Mutational analysis of a nanobody designed against a HicA family toxin

The target is a type II toxin-antitoxin system HicA family toxin from Actinomycetes.

Target sequence: MPVLVMAPLTSATMGEQWPSLRGRRMRAILERLCGDPVRREGSHCTFRSPKTGELFTFAYHDNREIRGHMVRRILVVDVGLKTEEARREAR

Starting nanobody, numbered sequentially along the chain: QVQLQESGGGLVQAGGSLRVSCAASGRNASLVLMAWFRQAPGKEREFLAAMAFVGREHYGDSVRGRFTISRDYAKNSVDLQLDGLRPEDTAVYYCAANYRYRNPRREKAYDYWGQGTQVTVSS

Folding the sequences together gives this model.
């Protein structure tokens, strides 16, 4: 059987406990936790991770949804929150 | 908003140790940055240490290796352990906090300040 490459699902259908977020909501969370972006270029904002000091780039549009899996990855991996802290922020 | 209260200051002999504590009350669950500064008479406020919400610690150069910032979860406080104290460490020690992450070494990063606790180191 070929592996099914499915269109991106909404965050709710991937079995995750993570809501999707609008881009402006995600940007506001990142600005609070990481401070002002180091750089803004179009729809891309670059932040400095408060945990590692490394840069990461977040691309968004204010009204476009960011899937829950991506929300989790940004908050846990890039920002450095523990999973429960990240879930609380994303609510 | 958050209210910050320092405690633990006092008089100590050179070479001694002291622990100062900063209790945060009120709206404290959303704090992302807490720090310690000090100010001796006639000097500018000096950065000592900071702790970010994600647990990253920062230290000022003058106190590296002698001071240790830590969180006391039982007391809901951020503490600064002062070891190897010298007379030039005599100052008012201030706790500071912010709801947004900013450059932790800068005074301007912090909108909320405690009243300070006096540390006096005798020779």
């Amino acid at each position: 059987m070929p592996v099914l490459v499915m269109a991106p699902l909404t965050s709710a259908t991937m079995g995750e406990q993570w809501p999707s977020l609008r881009g402006r909501r995600m940007r506001a969370i990142l600005e609070r936790l990481c401070g002002d972006p180091v750089r803004r270029e179009g729809s891309h904002c670059t932040f400095r991770s408060p945990k590692t000091g490394e840069l990461f780039t977040f691309a968004y549009h204010d009204n476009r949804e960011i899937r829950g899996h991506m929300v989790r990855r940004i908050l846990v991996v890039d920002v450095g929150l523990k999973t429960e802290e990240a879930r609380r922020e994303a609510r | 908003q958050v209210q910050l209260q320092e405690s633990g200051g006092g008089l100590v002999q050179a070479g001694g140790s002291l622990r100062v504590s900063c209790a945060a009350s009120g709206r404290n669950a959303s704090l992302v940055l807490m720090a310690w500064f000090r100010q001796a008479p006639g000097k500018e406020r000096e950065f000592l240490a900071a702790m970010a919400f994600v647990g990253r610690e920062h230290y000022g150069d003058s106190v590296r290796g002698r001071f240790t910032i830590s969180r006391d979860y039982a007391k809901n406080s951020v503490d600064l352990q002062l070891d190897g104290l010298r007379p030039e460490d005599t100052a008012v020690y201030y706790c500071a906090a912010n709801y947004r992450y900013r450059n932790p070494r800068r005074e301007k990063a912090y909108d909320y300040w405690g009243q300070g606790t006096q540390v006096t180191v005798s020779s």

All structures and binding effects described here are computational predictions, not measurements.

1. The first mutant carries R100K and Y101L in CDR3, and the predicted verdict is a greatly impaired binder. Each mutant is compared with the template, the best design so far, which here is the starting nanobody. In the template, R100 packs against target R32 and forms a salt bridge with target D36. Y101 makes a backbone-to-backbone hydrogen bond with R32 and rests on target L33, C34 and P50. The mutant has no reliable pose, and the loss cannot be assigned to either mutation. Both are discarded.

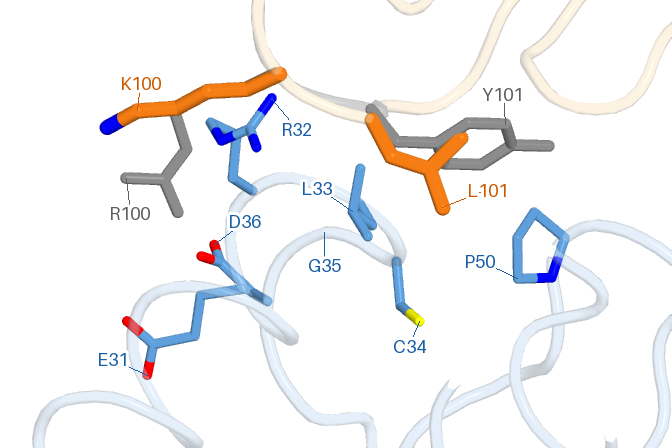
R100K and Y101L overlaid on the template's pose near target R32, L33, C34, D36 and P50, with old side chains in gray, new ones in orange and target residues in blue. Each close-up shows one of several predicted models, with close polar atoms joined by dashes; some don't hold up in repeat predictions, and the text doesn't count them.

2. A29S in CDR1 has a roughly neutral influence on predicted binding. Neither alanine nor serine makes lasting contact with the target, so the added hydroxyl appears to have no partner there. The template is unchanged.

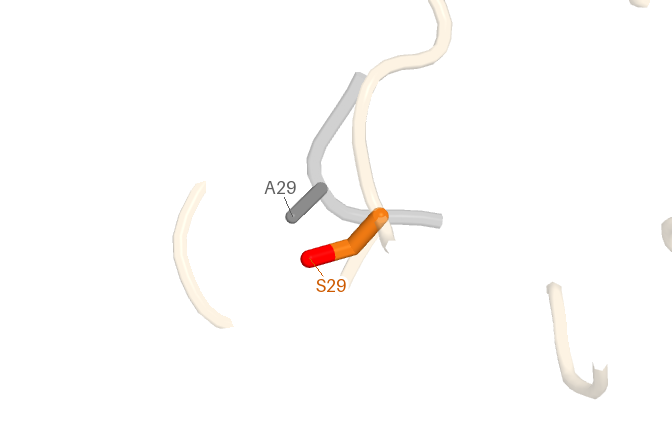
A29S, with no target residue near enough to be drawn.

3. V32P in CDR1 is a probable impairment. The binder's V32 only grazes target R32 and L33. Proline packs against R32, and binder S30 gains a backbone hydrogen bond to the same residue, but binder R100 loses its packing there. The gains in CDR1 may not make up for the loss in CDR3. Valine is retained.

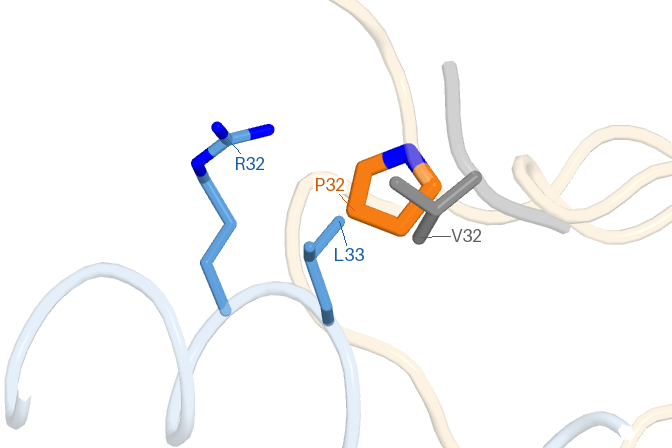
V32P beside target R32 and L33.

4. S30R in CDR1, combined with Y101L, leaves a much weaker binder in the prediction. The template's S30 lies at the edge of target R32, and Y101 provides the backbone bond and the packing on target L33, C34 and P50. The mutant does not settle into a defined pose. An arginine beside R32 could be repelled, but its effect is not separable from that of Y101L. Neither mutation is kept.

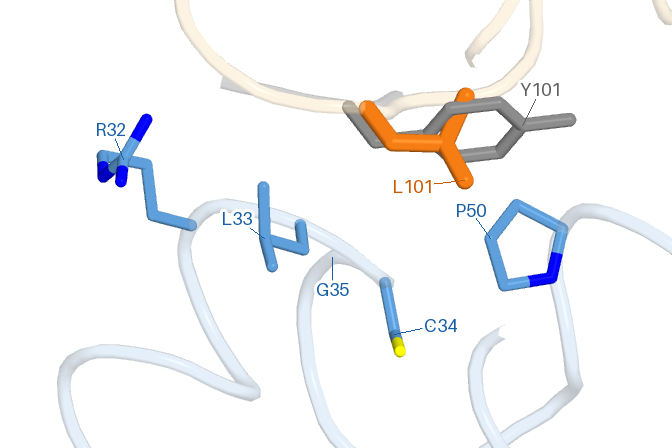
Y101L overlaid on the template's pose, with target R32, L33, C34 and P50.

5. For Y101I alone, the computed verdict is a severely impaired binder. No dependable pose remains in place of the tyrosine's contacts with target R32, L33, C34 and P50, which shows that the starting design is sensitive to this position. Isoleucine branches at its β-carbon, and that bulk may be awkward where the two backbones meet. The template stands.

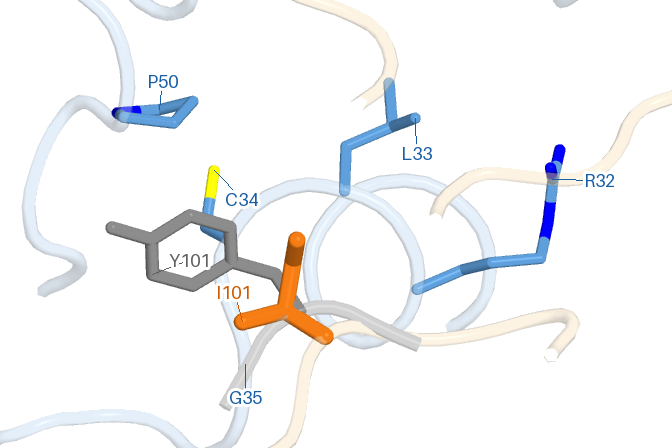
Y101I near target R32, L33, C34 and P50.

6. Y99W with Y101G, both in CDR3, strongly disfavors predicted binding. In the template, Y99 brushes target R32 while Y101 bonds to its backbone and covers target L33, C34 and P50. The mutant cannot be placed with confidence. Glycine removes the packing side chain and adds flexibility, a plausible cause, although the bulkier tryptophan may also contribute. Both are dropped.

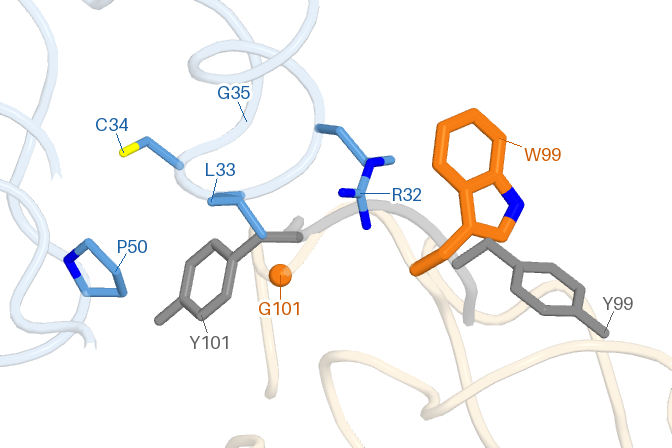
Y99W and Y101G overlaid on the template's pose, with target R32, L33, C34 and P50.

7. V32P paired with V54T in CDR2 is a probable impairment, and a large one. The template's V32 lightly contacts target R32 and L33, and V54 packs against target P50 and K51. The mutant has no well-defined pose. Since V32P alone costs less, V54T likely adds to the damage, perhaps by placing a hydroxyl where a methyl group suits the nonpolar surface. Both valines stay.

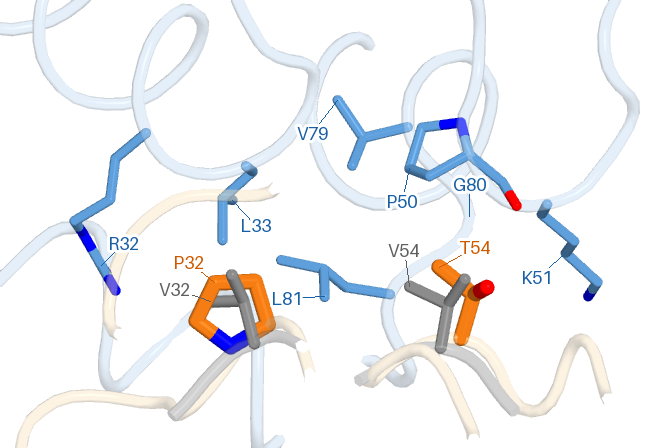
V32P and V54T near target R32, L33, P50, K51 and V79.

8. A29S, F53I in CDR2 and Y101L together leave a binder predicted to be stronger. S29 remains clear of the target. F53 lies against target L81 and E85, whereas isoleucine contacts only the hydrophobic L81. L101 keeps the backbone bond to target R32 and the packing on L33 and C34, but gives up P50. The binder also engages R32 more closely, through packing by V32 and backbone hydrogen bonds involving S30 and Y99.

The smaller side chains may let the loops seat better, though no one mutation can be credited. Y101L also appears in mutants 1 and 4, so its effect evidently depends on the accompanying changes. This triple mutant becomes the template.

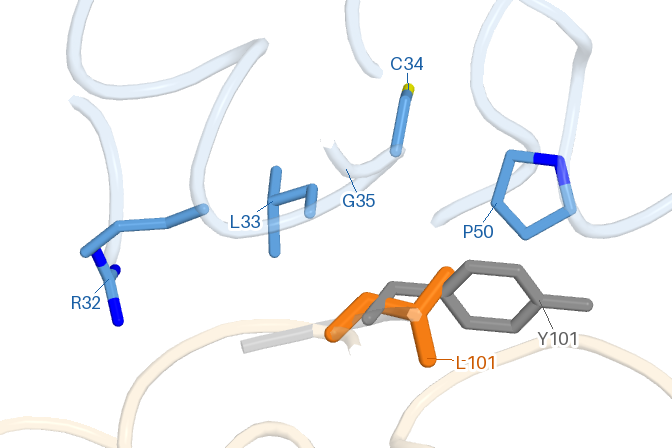
Y101L beside target R32, L33, C34 and P50.

9. The S30D and Y99W mutant receives a predicted verdict of greatly impaired binding. In the current template, S30 has a backbone hydrogen bond with target R32 and also bonds to target E89. Aspartate keeps only the R32 bond, and its negative charge is likely ill suited to a neighboring glutamate. W99 packs on R32 in place of the backbone bond seen with Y99, and binder V32 loses contact with target L33. Either mutation could be responsible, and neither is adopted.

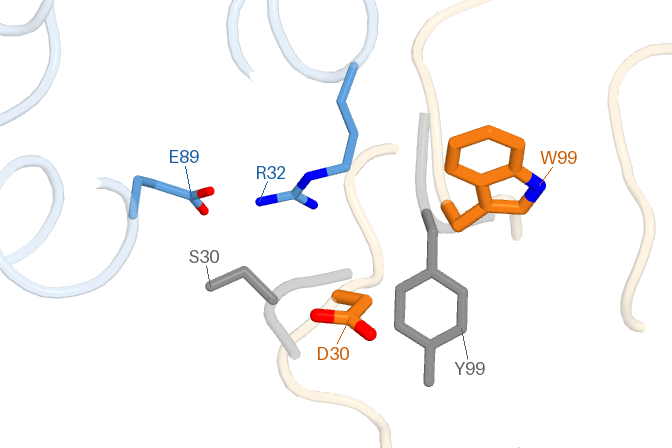
S30D and Y99W with target R32 and E89.

10. R56V in CDR2 favors binding in the model. The arginine makes only glancing contact with target P50, whereas valine packs against target K51. Nearby, binder V54 gains a backbone hydrogen bond to K51 and packing on target V79. Replacing a long cationic side chain with a compact hydrophobic one probably lets CDR2 approach the lysine more closely. R56V joins the template.

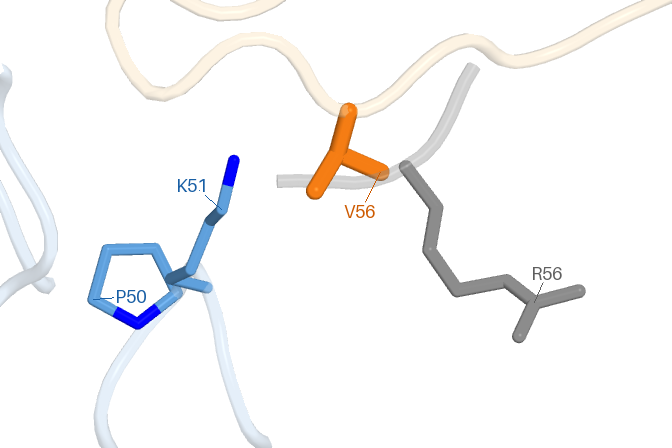
R56V beside target P50 and K51.

11. A52L in CDR2 with Y99R is a probable improvement. A52 has no persistent target contact, and leucine just reaches target P50. R99 only skims target R32, without the backbone hydrogen bond seen with Y99. Binder S30 loses its own backbone bond to R32 and bonds to target E89, an interaction that comes and goes between models. These small shifts do not clearly explain the gain or show which mutation supplies it. Both are carried forward.

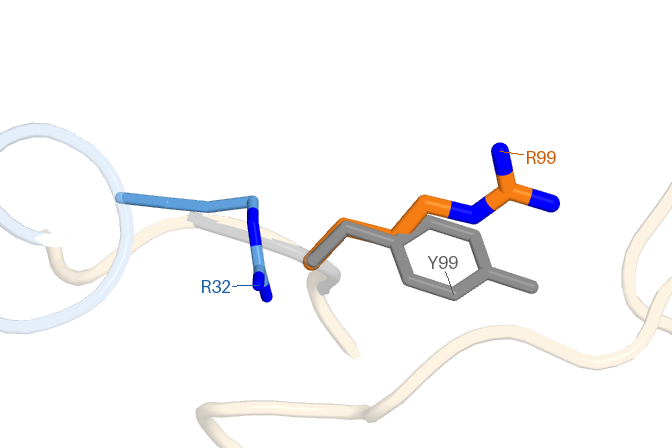
Y99R next to target R32.

12. S30R with H58Y in CDR2 leaves a far weaker predicted binder. The hydrogen bond from S30 to target E89 gives way to marginal contact, so the arginine forms no salt bridge despite its complementary charge. Position 58 stays off the target as either histidine or tyrosine. The contacts point to position 30, where a short side chain may fit better, but an indirect effect of H58Y is not excluded. The template is unchanged.

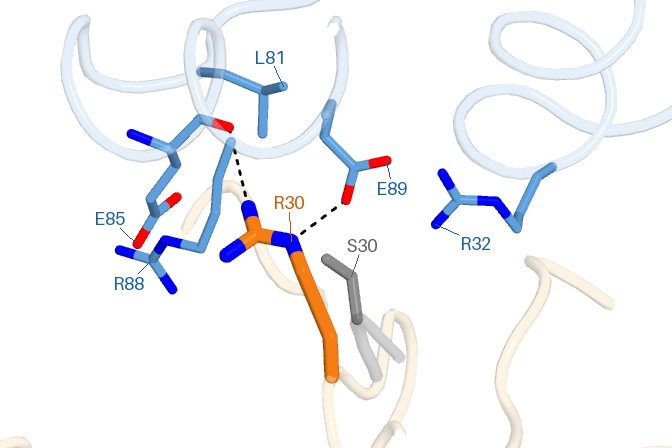
S30R near target R32, E85, R88 and E89.

13. For R100K alone, the computed verdict is an essentially equivalent binder. In this template R100 packs against target R32 without the original salt bridge to D36, and lysine packs in the same way. The long aliphatic stem common to both residues appears sufficient. Arginine remains in the template.

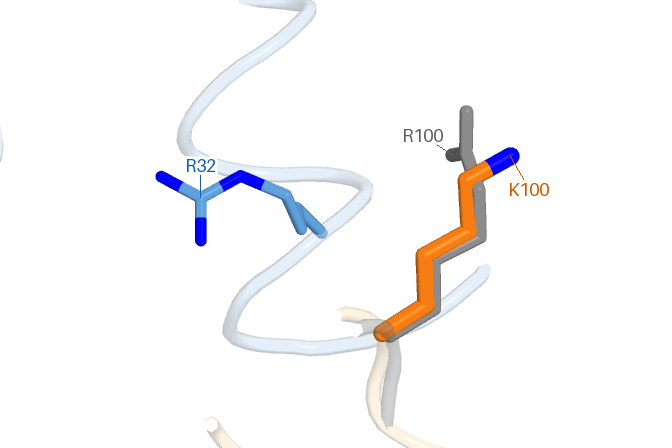
R100K beside target R32.

14. L52I with L101G strongly disfavors modelled binding. The template's L52 is at the margin of target P50, while L101 holds the backbone bond to target R32 and packs on L33 and C34. No reliable pose is found. As in mutant 6, removing the side chain at 101 is a likely cause, but glycine is never tested alone. Both leucines are retained.

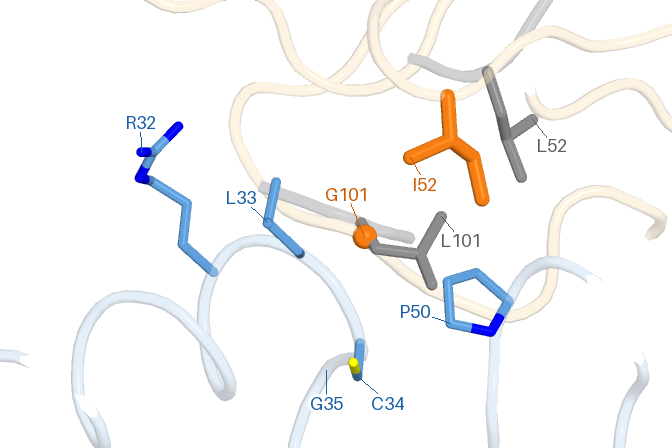
L52I and L101G near target R32, L33, C34 and P50.

15. L101V is a probable impairment. Valine preserves the backbone bond to target R32 and the packing on L33 and C34. The losses occur elsewhere: binder S30 releases target E89, and framework residue Y73 no longer packs on target E85. A shorter, β-branched residue may subtly alter how the nanobody sits, in keeping with the poor result for Y101I. L101 stays.

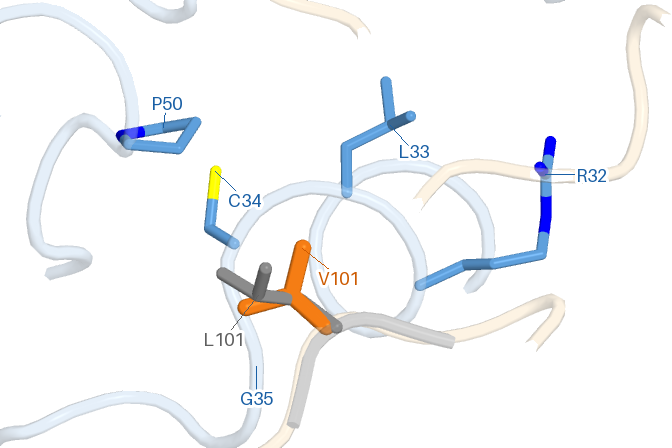
L101V beside target R32, L33 and C34.

16. I53F, which restores the starting residue, leaves a binder predicted to be much weaker. Isoleucine packs on target L81, and phenylalanine again touches both L81 and E85. The pose shifts, however, so that binder V54 loses target V79 and G80 and S30 loses its bond to E89. The ring appears too bulky for this arrangement. This single reversion supports a role for F53I in the gain of mutant 8, and isoleucine is kept.

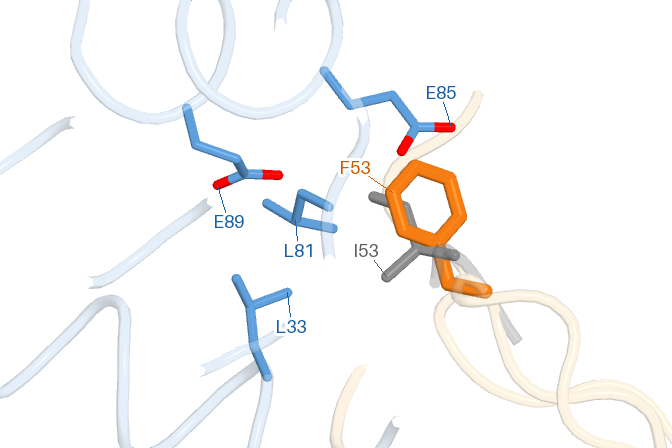
I53F near target L33, L81, E85 and E89.

17. The predicted verdict on L52W is a severely impaired binder. Leucine makes only slight contact with target P50, yet with tryptophan the complex has no trustworthy pose. Because both alanine and leucine are accommodated, the indole may be too large for the site or may distort CDR2. The template is unchanged.

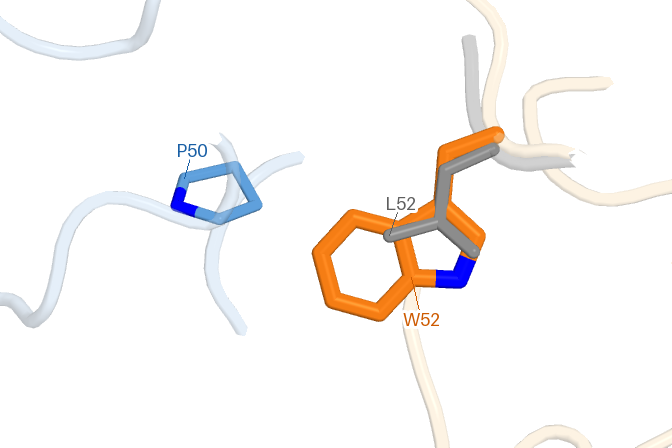
L52W overlaid on the template's pose beside target P50.

18. V56I with L101F disfavors predicted binding. I56 packs on target K51 just as valine does. F101 keeps the backbone bond to target R32 and the contact with C34, but exchanges L33 for G35 and P50. Losing the leucine-to-leucine packing is a plausible cost, although V56I is not tested separately. Neither mutation is kept.

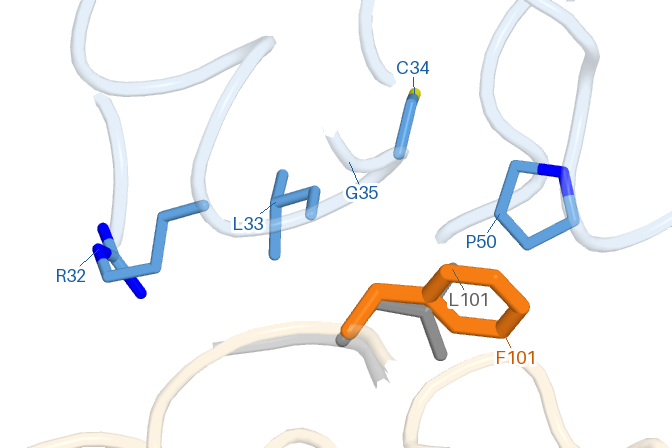
L101F near target R32, L33, C34, G35 and P50.

The best design is mutant 11, which carries A29S, A52L, F53I, R56V, Y99R and Y101L. It is predicted to bind far better than the starting nanobody, and its interface is modelled with confidence.

Final sequence: QVQLQESGGGLVQAGGSLRVSCAASGRNSSLVLMAWFRQAPGKEREFLAAMLIVGVEHYGDSVRGRFTISRDYAKNSVDLQLDGLRPEDTAVYYCAANRRLRNPRREKAYDYWGQGTQVTVSS

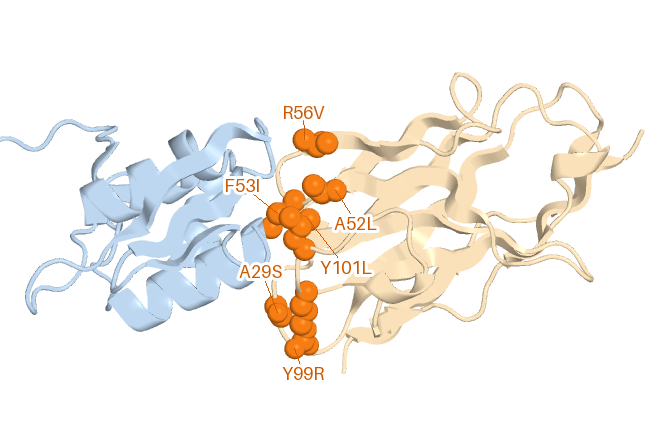
The final complex, with the target in pale blue, the binder in pale orange and the side chains that differ from the start as orange spheres.

On this target, the predictions favor compact aliphatic side chains supported by backbone hydrogen bonds. Binder position 101 pairs with the backbone of target R32 and packs on the helical L33 and C34. Leucine serves best in the final context, while valine, isoleucine and the glycine-containing mutants all fare worse than their templates. The side chain of target R32 is contacted by binder V32 and by a long residue at 100, either arginine or lysine.

In CDR2, the predictions favor isoleucine at 53 against target L81, valine at 56 against target K51, and valine at 54, which covers target P50, K51, V79, G80 and L81 and makes a backbone hydrogen bond to K51. A small hydrogen-bonding serine at 30 suits target E89, and framework Y73 rests on target E85. The models argue against large aromatic residues at 52 and 53, arginine at 56 and proline at 32. Charged residues at 30, threonine at 54 and tryptophan at 99 also look unfavorable, although the evidence for these comes only from double mutants.